# Nanobody design against a DUF2007 domain-containing protein

The target was a DUF2007 domain-containing protein from Gammaproteobacteria, possibly a single domain of the full protein.

Target sequence: MKPVYHPQNTIEAHLIRGMLAQQGIECVIQGEYLQGGLGELPMAGTLAVLVSENTFDSAREIIASYEQSLLA

The binder was a nanobody (VHH) of 118 residues.

Starting sequence: QVQLQESGGGLVQPGGSLRLSCAASGSTFIPDFMGWYRQVPGKERELVATITSGGTTYFADSARGRFTISRGNAKNTVYLQMNNLKPEDTAVYYCWSWSARDNPGFTWGQGTQVTVSS

Here is the predicted structure of the unmutated complex.
Amino acid sequence: MKPVYHPQNTIEAHLIRGMLAQQGIECVIQGEYLQGGLGELPMAGTLAVLVSENTFDSAREIIASYEQSLLA
Amino acid sequence: QVQLQESGGGLVQPGGSLRLSCAASGSTFIPDFMGWYRQVPGKERELVATITSGGTTYFADSARGRFTISRGNAKNTVYLQMNNLKPEDTAVYYCWSWSARDNPGFTWGQGTQVTVSS
């Protein structure tokens, strides 16, 4: 499994997963908890969308199109 | 090709409500996803809400609990109901759609201004 995109939040993560699924690409959304200083509660960490290595290039193509639409 | 027409923006006081509408046209297929971005001048565009053709919804943390998104009966129209509006919600709100079939990639509208000010 390889990270193909790091969404800013869960809404973006689910959007990316939905777009990949429509193209037949399975993915996993992985979140990480950040451990701050002593006494801090766990916080939602950096999210990552992971795909298999054999679908990575196809997934990147879809995600690149998404990223390009944001620049408009 | 999908075309989007937005409406419903305006000026509202803090604590108020607005309902934004977006109609998709120009395709024989319902878009796979529709939703809303917003942009404050000088900041990056922020995803606010999405809805799938099957009716599943997702919201940004900033909108969760205050905003709802729904589709019309024909599923080619999406609504964003915004309640308990705050000055931080002031932005240009863009409707968007995505479809893998007739128009691969994103389509977005011209934007509608929402201003929350006393």

The site lay on the target's helices and comprised I11, E12, H14, L15, G18, M19, Q22, Q23, I62, S65, Y66, S69 and L70. Residues are numbered sequentially along each chain, not by an antibody scheme. All structures and binding changes here are computational predictions rather than experimental observations.

At each step, a script made one or more swaps in the parent sequence, meaning the best design up to that point, and the variant was compared with that parent.

## The three CDR loops

Step 1 made the swap W98G in the binder's CDR3. The starting design had no reliable placement on the target, so the tryptophan's partners were unknown. Computed binding went down, and the swap was dropped. The variant could not be placed either, though trading the largest side chain for glycine may have cost nonpolar surface and loosened the loop.

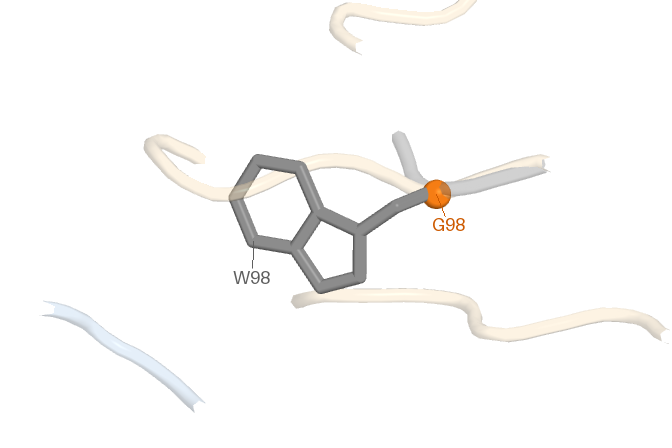
W98G, with the old binder overlaid on the new pose and no target residue near enough to draw; close-ups show the old side chain in gray, the new in orange and target residues in blue. Dashes in these pictures mark polar contacts in a single prediction; the discussion ignores those that don't recur across predictions.

Step 2 tried Y58R in CDR2, where the tyrosine had no assignable contacts. Affinity was expected to stay about the same, so the parent stood. The pose remained uncertain, and exchanging an aromatic ring for a positive charge revealed no preference.

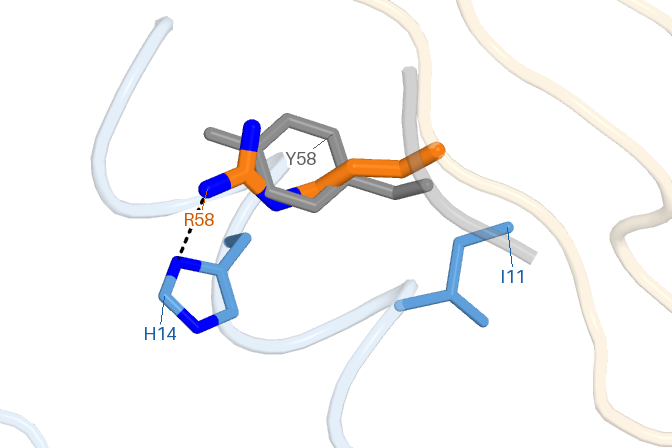
Y58R beside target I11 and H14.

Step 3 combined Y58T+A100Y, shrinking a CDR2 side chain and enlarging one in CDR3, neither with known partners. Computed binding was essentially unchanged, and the pair was not kept. Without a dependable pose, two neutral swaps could not be told from two that cancelled.

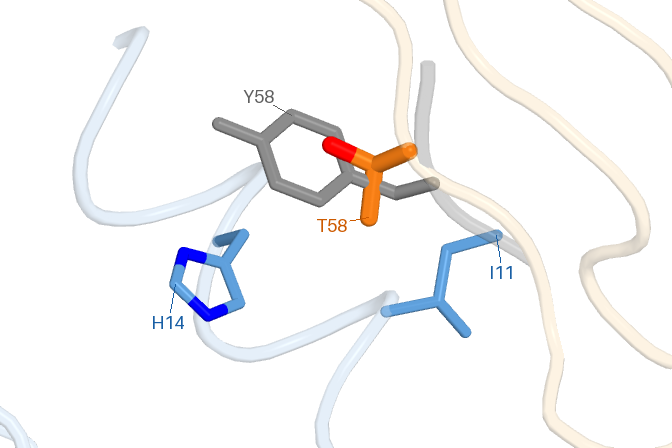
Y58T with target I11 and H14.

Step 4 introduced T50R+F59V in CDR2, again at residues whose contacts were undefined. The variant was expected to be a weaker binder and was set aside. Its placement was also unresolved, so nothing showed whether the long, charged arginine or the missing phenyl ring mattered more.

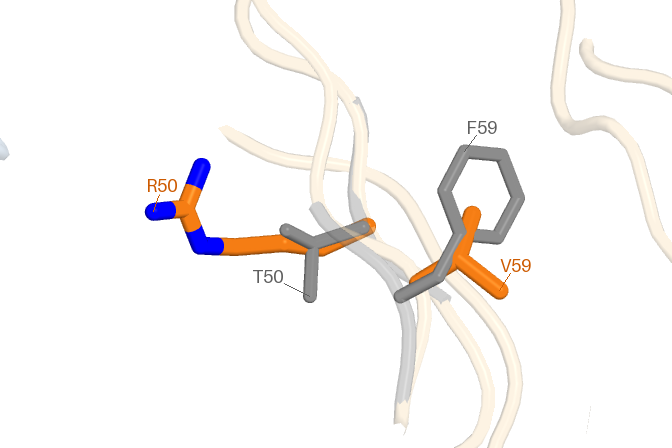
T50R+F59V, with the old binder overlaid on the new pose and no target residue within drawing range.

Step 5 replaced phenylalanines in CDR1 and CDR3 with F33D+F106I; neither ring had established partners. The pair was expected to reduce affinity and was discarded. No trustworthy pose emerged. Aspartate is costly to bury, which offered a possible reason, but its effect could not be separated from that of the isoleucine.

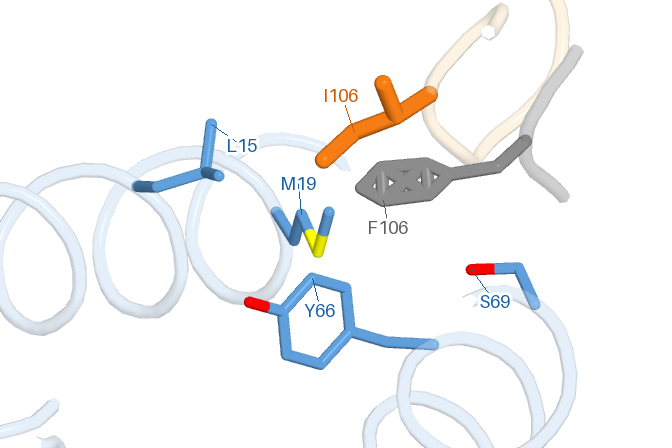
F106I near target L15, M19, Y66 and S69.

Step 6 made W96S at the base of CDR3, where the tryptophan's contacts were likewise unknown. Computed binding fell, leaving the parent in place. The complex stayed ill defined, but a small, polar serine plausibly could not replace the broad surface that an indole ring offers to the target or to the nanobody's own fold.

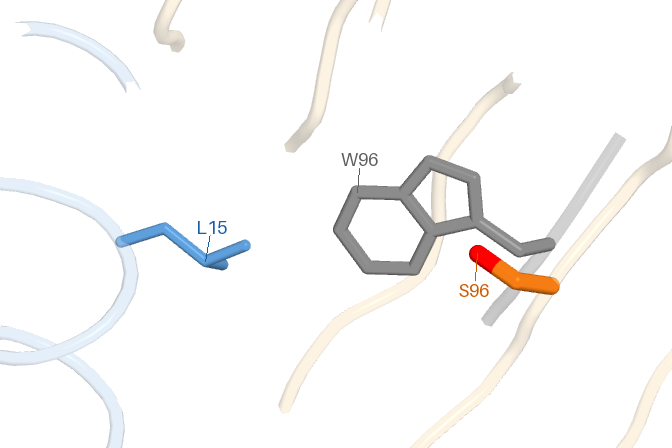
W96S next to target L15.

Step 7 paired D32H in CDR1 with F106Y in CDR3, both at positions without defined contacts. A weaker binder was expected, and neither swap was retained. The variant had lost a negative charge and gained a ring hydroxyl, but with no settled pose the result had no structural explanation.

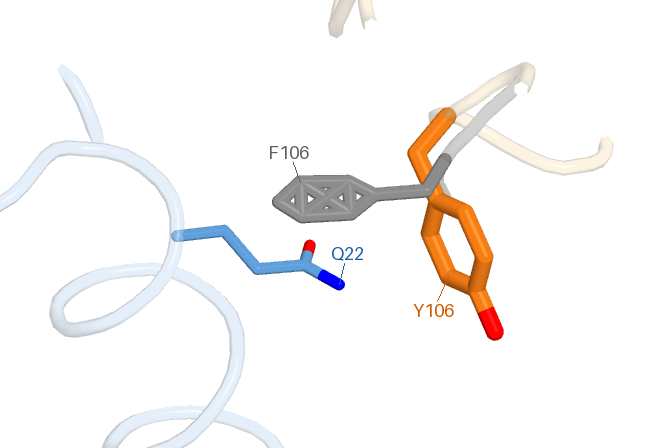
F106Y and target Q22, with the old binder overlaid on the new pose.

Step 8 changed two CDR1 phenylalanines, F29Y+F33M, whose partners were still unknown. This was expected to enhance affinity, and the variant became the parent sequence. It also took up a defined pose, with binder M33 resting against target L15, G18 and M19, while Y29 made no lasting contact. A flexible methionine may have fitted this nonpolar patch better than a rigid ring, although neither swap was tested alone.

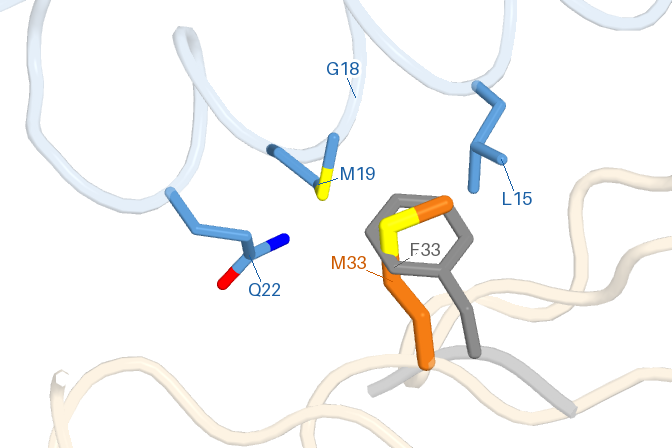
F33M among target L15, G18, M19 and Q22.

## CDR3 and the surface around target M19

Step 9 applied D102L+F106R to CDR3. In the parent, D102 had no persistent partner, whereas F106 lay against target M19, Y66 and S69. Computed binding dropped sharply, and the swaps were rejected. The defined pose was gone. Placing a charge against methionine and tyrosine was a likely cause, though the leucine could also have disturbed the loop.

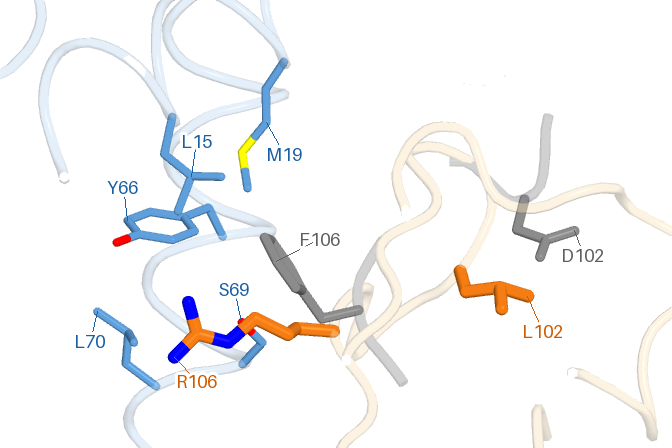
D102L+F106R with target L15, M19, Y66, S69 and L70.

Step 10 tested A100N+F106G. Binder A100 had sat against target Q23, and F106 against target M19, Y66 and S69. The variant was expected to be a much weaker binder and went no further. It could no longer be placed reliably. Glycine presumably left the ring's space unfilled, and asparagine may have crowded a spot that had held only a methyl group.

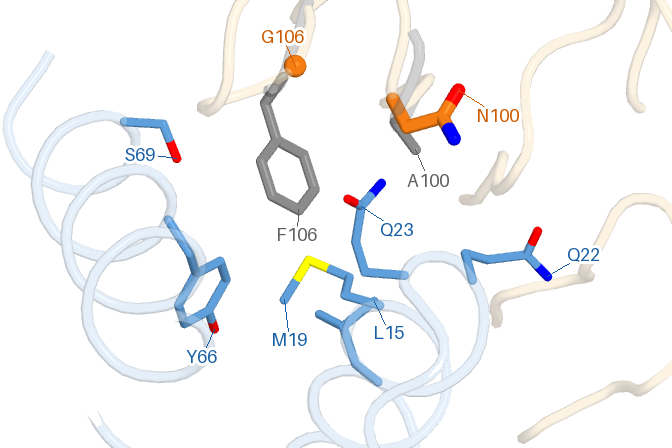
A100N+F106G overlaid on the parent's pose, with target L15, M19, Q22, Q23, Y66 and S69.

Step 11 put histidines into CDR3 with W98H+A100H. The tryptophan had covered target M19 and Q22, and the alanine had met target Q23. The pair was expected to reduce affinity greatly and was dropped. No dependable pose survived. Histidine is smaller and more polar than tryptophan but much bulkier than alanine, so either position could have been mismatched.

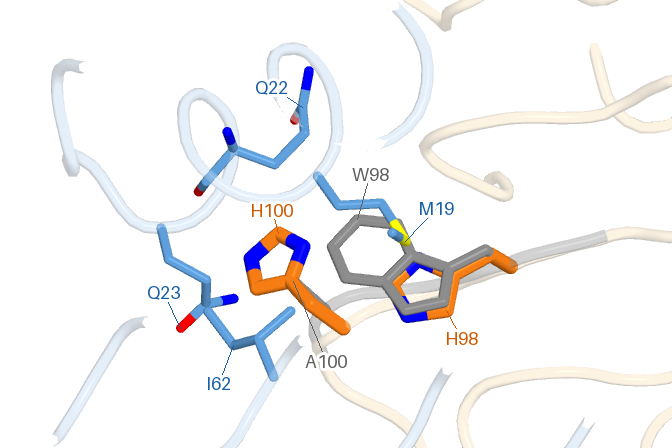
W98H+A100H overlaid on the parent's pose, with target M19, Q22, Q23 and I62.

## CDR1, CDR2 and the helix from target I11 to Q22

Step 12 made S53T+F59D in CDR2, where S53 had only grazed target Q22 and F59 had brushed target I11. Computed binding went down, so the parent was kept. The pose became uncertain, which such light contacts did not readily explain. A charge near the nonpolar target I11, or a change in the loop's shape, may have contributed.

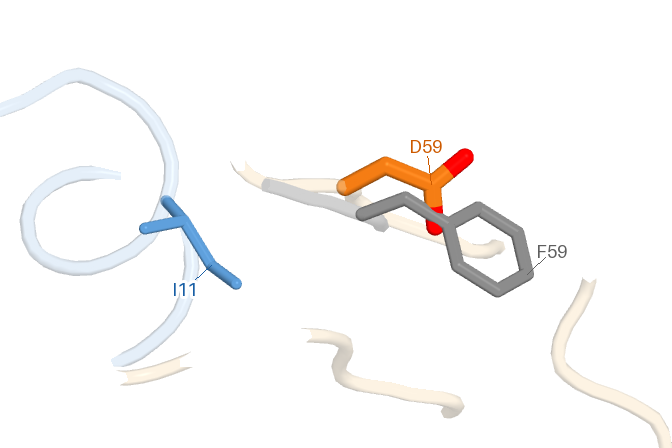
F59D near target I11.

Step 13 introduced M33D+N103D. Binder M33 had been nestled against target L15, G18 and M19, while N103 in CDR3 had no regular contact. A far weaker binder was expected, and the variant was discarded. It lacked a reliable pose. The nonpolar patch offered little to compensate a buried carboxylate, a reading consistent with step 5, although aspartate at 33 came with a second swap both times.

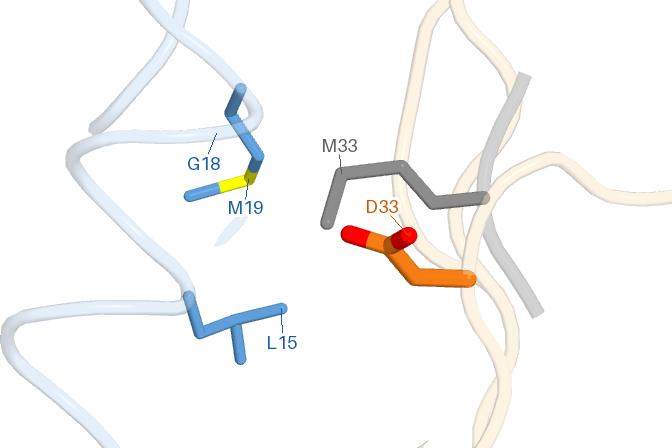
M33D facing target L15, G18 and M19.

Step 14 tried S53G+Y58W in CDR2. The serine had made glancing contact with target Q22, and the tyrosine had leaned on target H14. These swaps were expected to reduce affinity and were not carried forward. The variant's placement was unclear. The larger ring may have fitted poorly beside target H14, or glycine may have cost the loop rigidity and a useful hydroxyl.

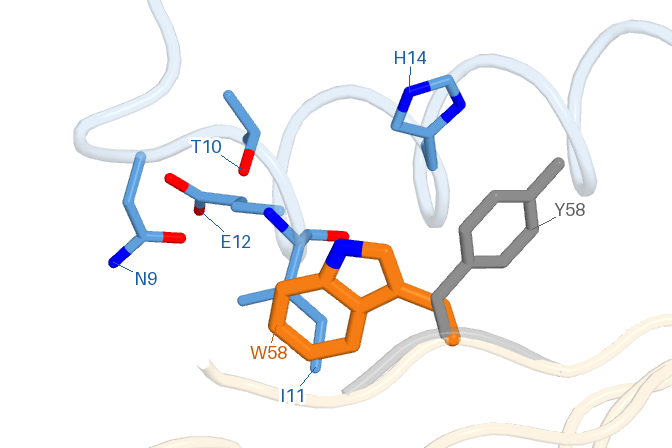
Y58W overlaid on the parent's pose, with target N9, T10, I11, E12 and H14.

## CDR3 beside target Y66 and S69

Step 15 made the single swap F106L, at the ring that had contacted target M19, Y66 and S69. Computed binding rose substantially, and this variant became the parent sequence. Binder L106 lay against target Y66 and formed a backbone hydrogen bond to target S69, but no longer reached target M19. Nearby, framework W108 gained a hydrogen bond to the backbone of target S69 and settled against target L70. The smaller but still hydrophobic leucine probably let this stretch of the nanobody seat more snugly on the helix.

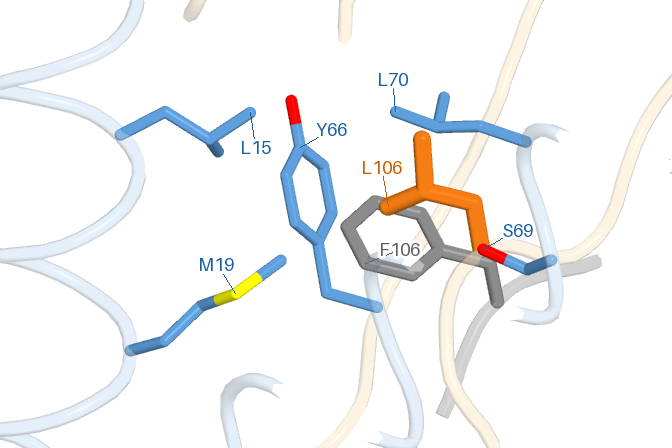
F106L with target L15, M19, Y66, S69 and L70.

## The contacts around target G18 and Q22

Step 16 tested M33L in CDR1, where methionine had touched target L15, G18 and M19. The variant was expected to bind about as well as the parent, which stayed in place. Leucine kept target G18 and M19 but lost contact with target L15. The position apparently tolerated another aliphatic side chain of similar size, even with somewhat different coverage.

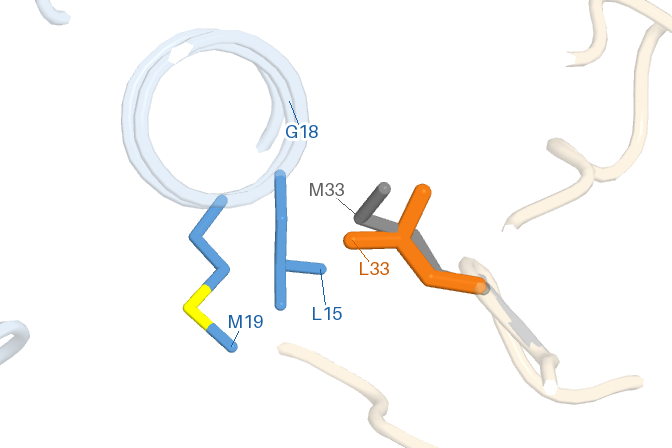
M33L against target L15, G18 and M19.

Step 17 combined M33I+T52I. Binder M33 had spanned target L15, G18 and M19, and T52 in CDR2 had no consistent partner. The pair was expected to enhance affinity and was adopted as the parent sequence. Binder I33 kept methionine's contacts, I52 just reached target G18, and binder D32 gained a hydrogen bond to target Q22. Glycine leaves a shallow hollow on a helix, which the isoleucines may have filled while steadying the neighboring loops. Their separate contributions remained unknown.

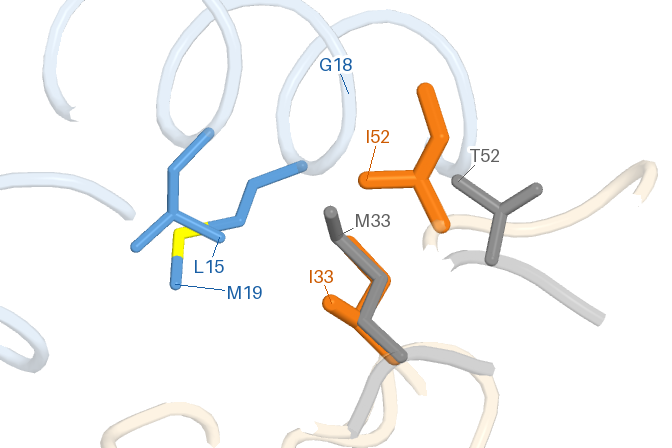
M33I+T52I with target L15, G18 and M19.

Step 18 made D32W+L106V. Binder D32 had lain against target Q22 and hydrogen bonded to it; L106 had contacted target Y66, with a backbone hydrogen bond to target S69. Computed binding fell steeply, and the parent was retained. The variant had no well-defined pose. Tryptophan could not accept a hydrogen bond as the carboxylate could, and the shorter valine may have fallen short of target Y66, so either swap could have been responsible.

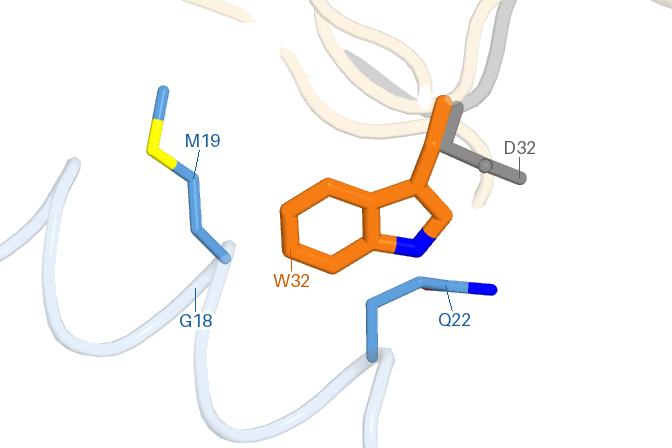
D32W overlaid on the parent's pose, with target G18, M19 and Q22.

Step 19 introduced S53T+F59W in CDR2. In this parent, S53 hydrogen bonded to target Q22, while F59 only skimmed target I11. The variant was expected to be a much weaker binder and was rejected. Binder T53 made only faint contact with target Q22, the hydrogen bond from binder D32 to that glutamine also disappeared, and W59 still just brushed target I11. Threonine's extra methyl may have upset this polar cluster, which would also fit step 12, but position 59 changed in both steps.

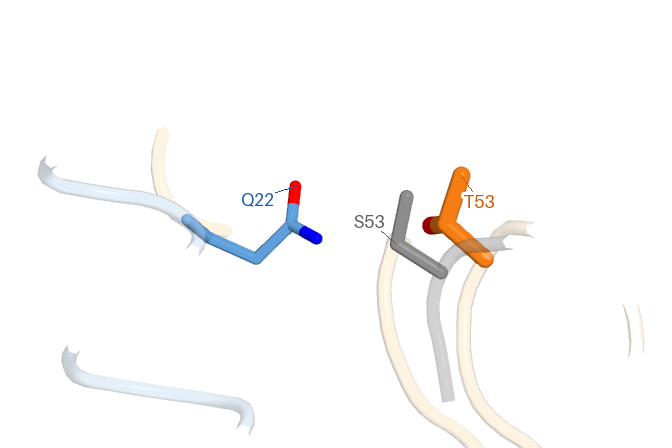
S53T beside target Q22.

## The resulting interface

The best design was the one from step 17, which differed from the start by F29Y+F33I+T52I+F106L. It was expected to be a far stronger binder than the starting sequence, and its interface was predicted with moderate confidence.

Final sequence: QVQLQESGGGLVQPGGSLRLSCAASGSTYIPDIMGWYRQVPGKERELVATIISGGTTYFADSARGRFTISRGNAKNTVYLQMNNLKPEDTAVYYCWSWSARDNPGLTWGQGTQVTVSS

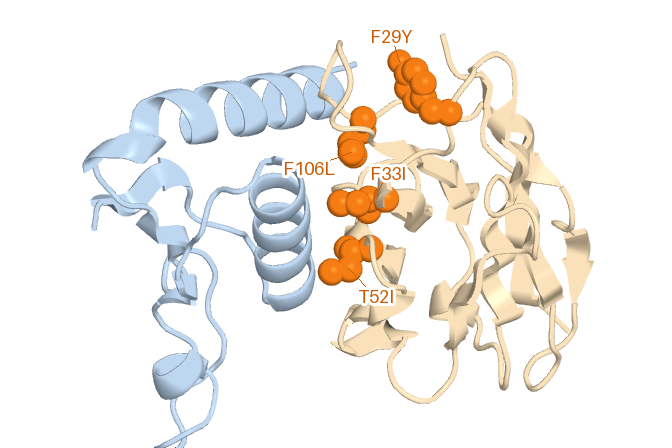
The whole final complex, with the target in pale blue, the binder in pale orange and the side chains that differ from the start as orange spheres.

## What the predictions favored

At the nonpolar patch formed by target L15, G18 and M19, the predictions favored a medium-sized aliphatic residue at binder position 33. Methionine and leucine were comparable, and isoleucine did best when accompanied by I52. Binder W96 covered target L15 and W98 covered target M19 and Q22; shrinking either tryptophan alone lowered computed binding.

Against target Y66 and S69, leucine at binder position 106 gave the clearest predicted gain from a single swap. The binder's framework completed that side: Y37 hydrogen bonded to target Y66, R45 to the backbone of target L70 and W108 to the backbone of target S69. Binder L47 lay against target I11, E12 and L15. None of these framework residues was varied.

At target Q22, the predictions favored small polar hydrogen-bonding partners, binder D32 and S53, with the compact A100 beside target Q23. Binder T50 and Y58 covered target I11, and Y58 also reached target H14, though the evidence that it had to be tyrosine was weak.

The predictions argued against aspartate at binder position 33, against arginine, glycine or valine at 106, and against bulkier residues at 32 and 53. All of these were tested alongside other swaps, so they were cautions rather than isolated effects. Overall, the favored binder put well-sized hydrophobic side chains on the target's helices and kept its hydrogen bonds to target Q22 intact.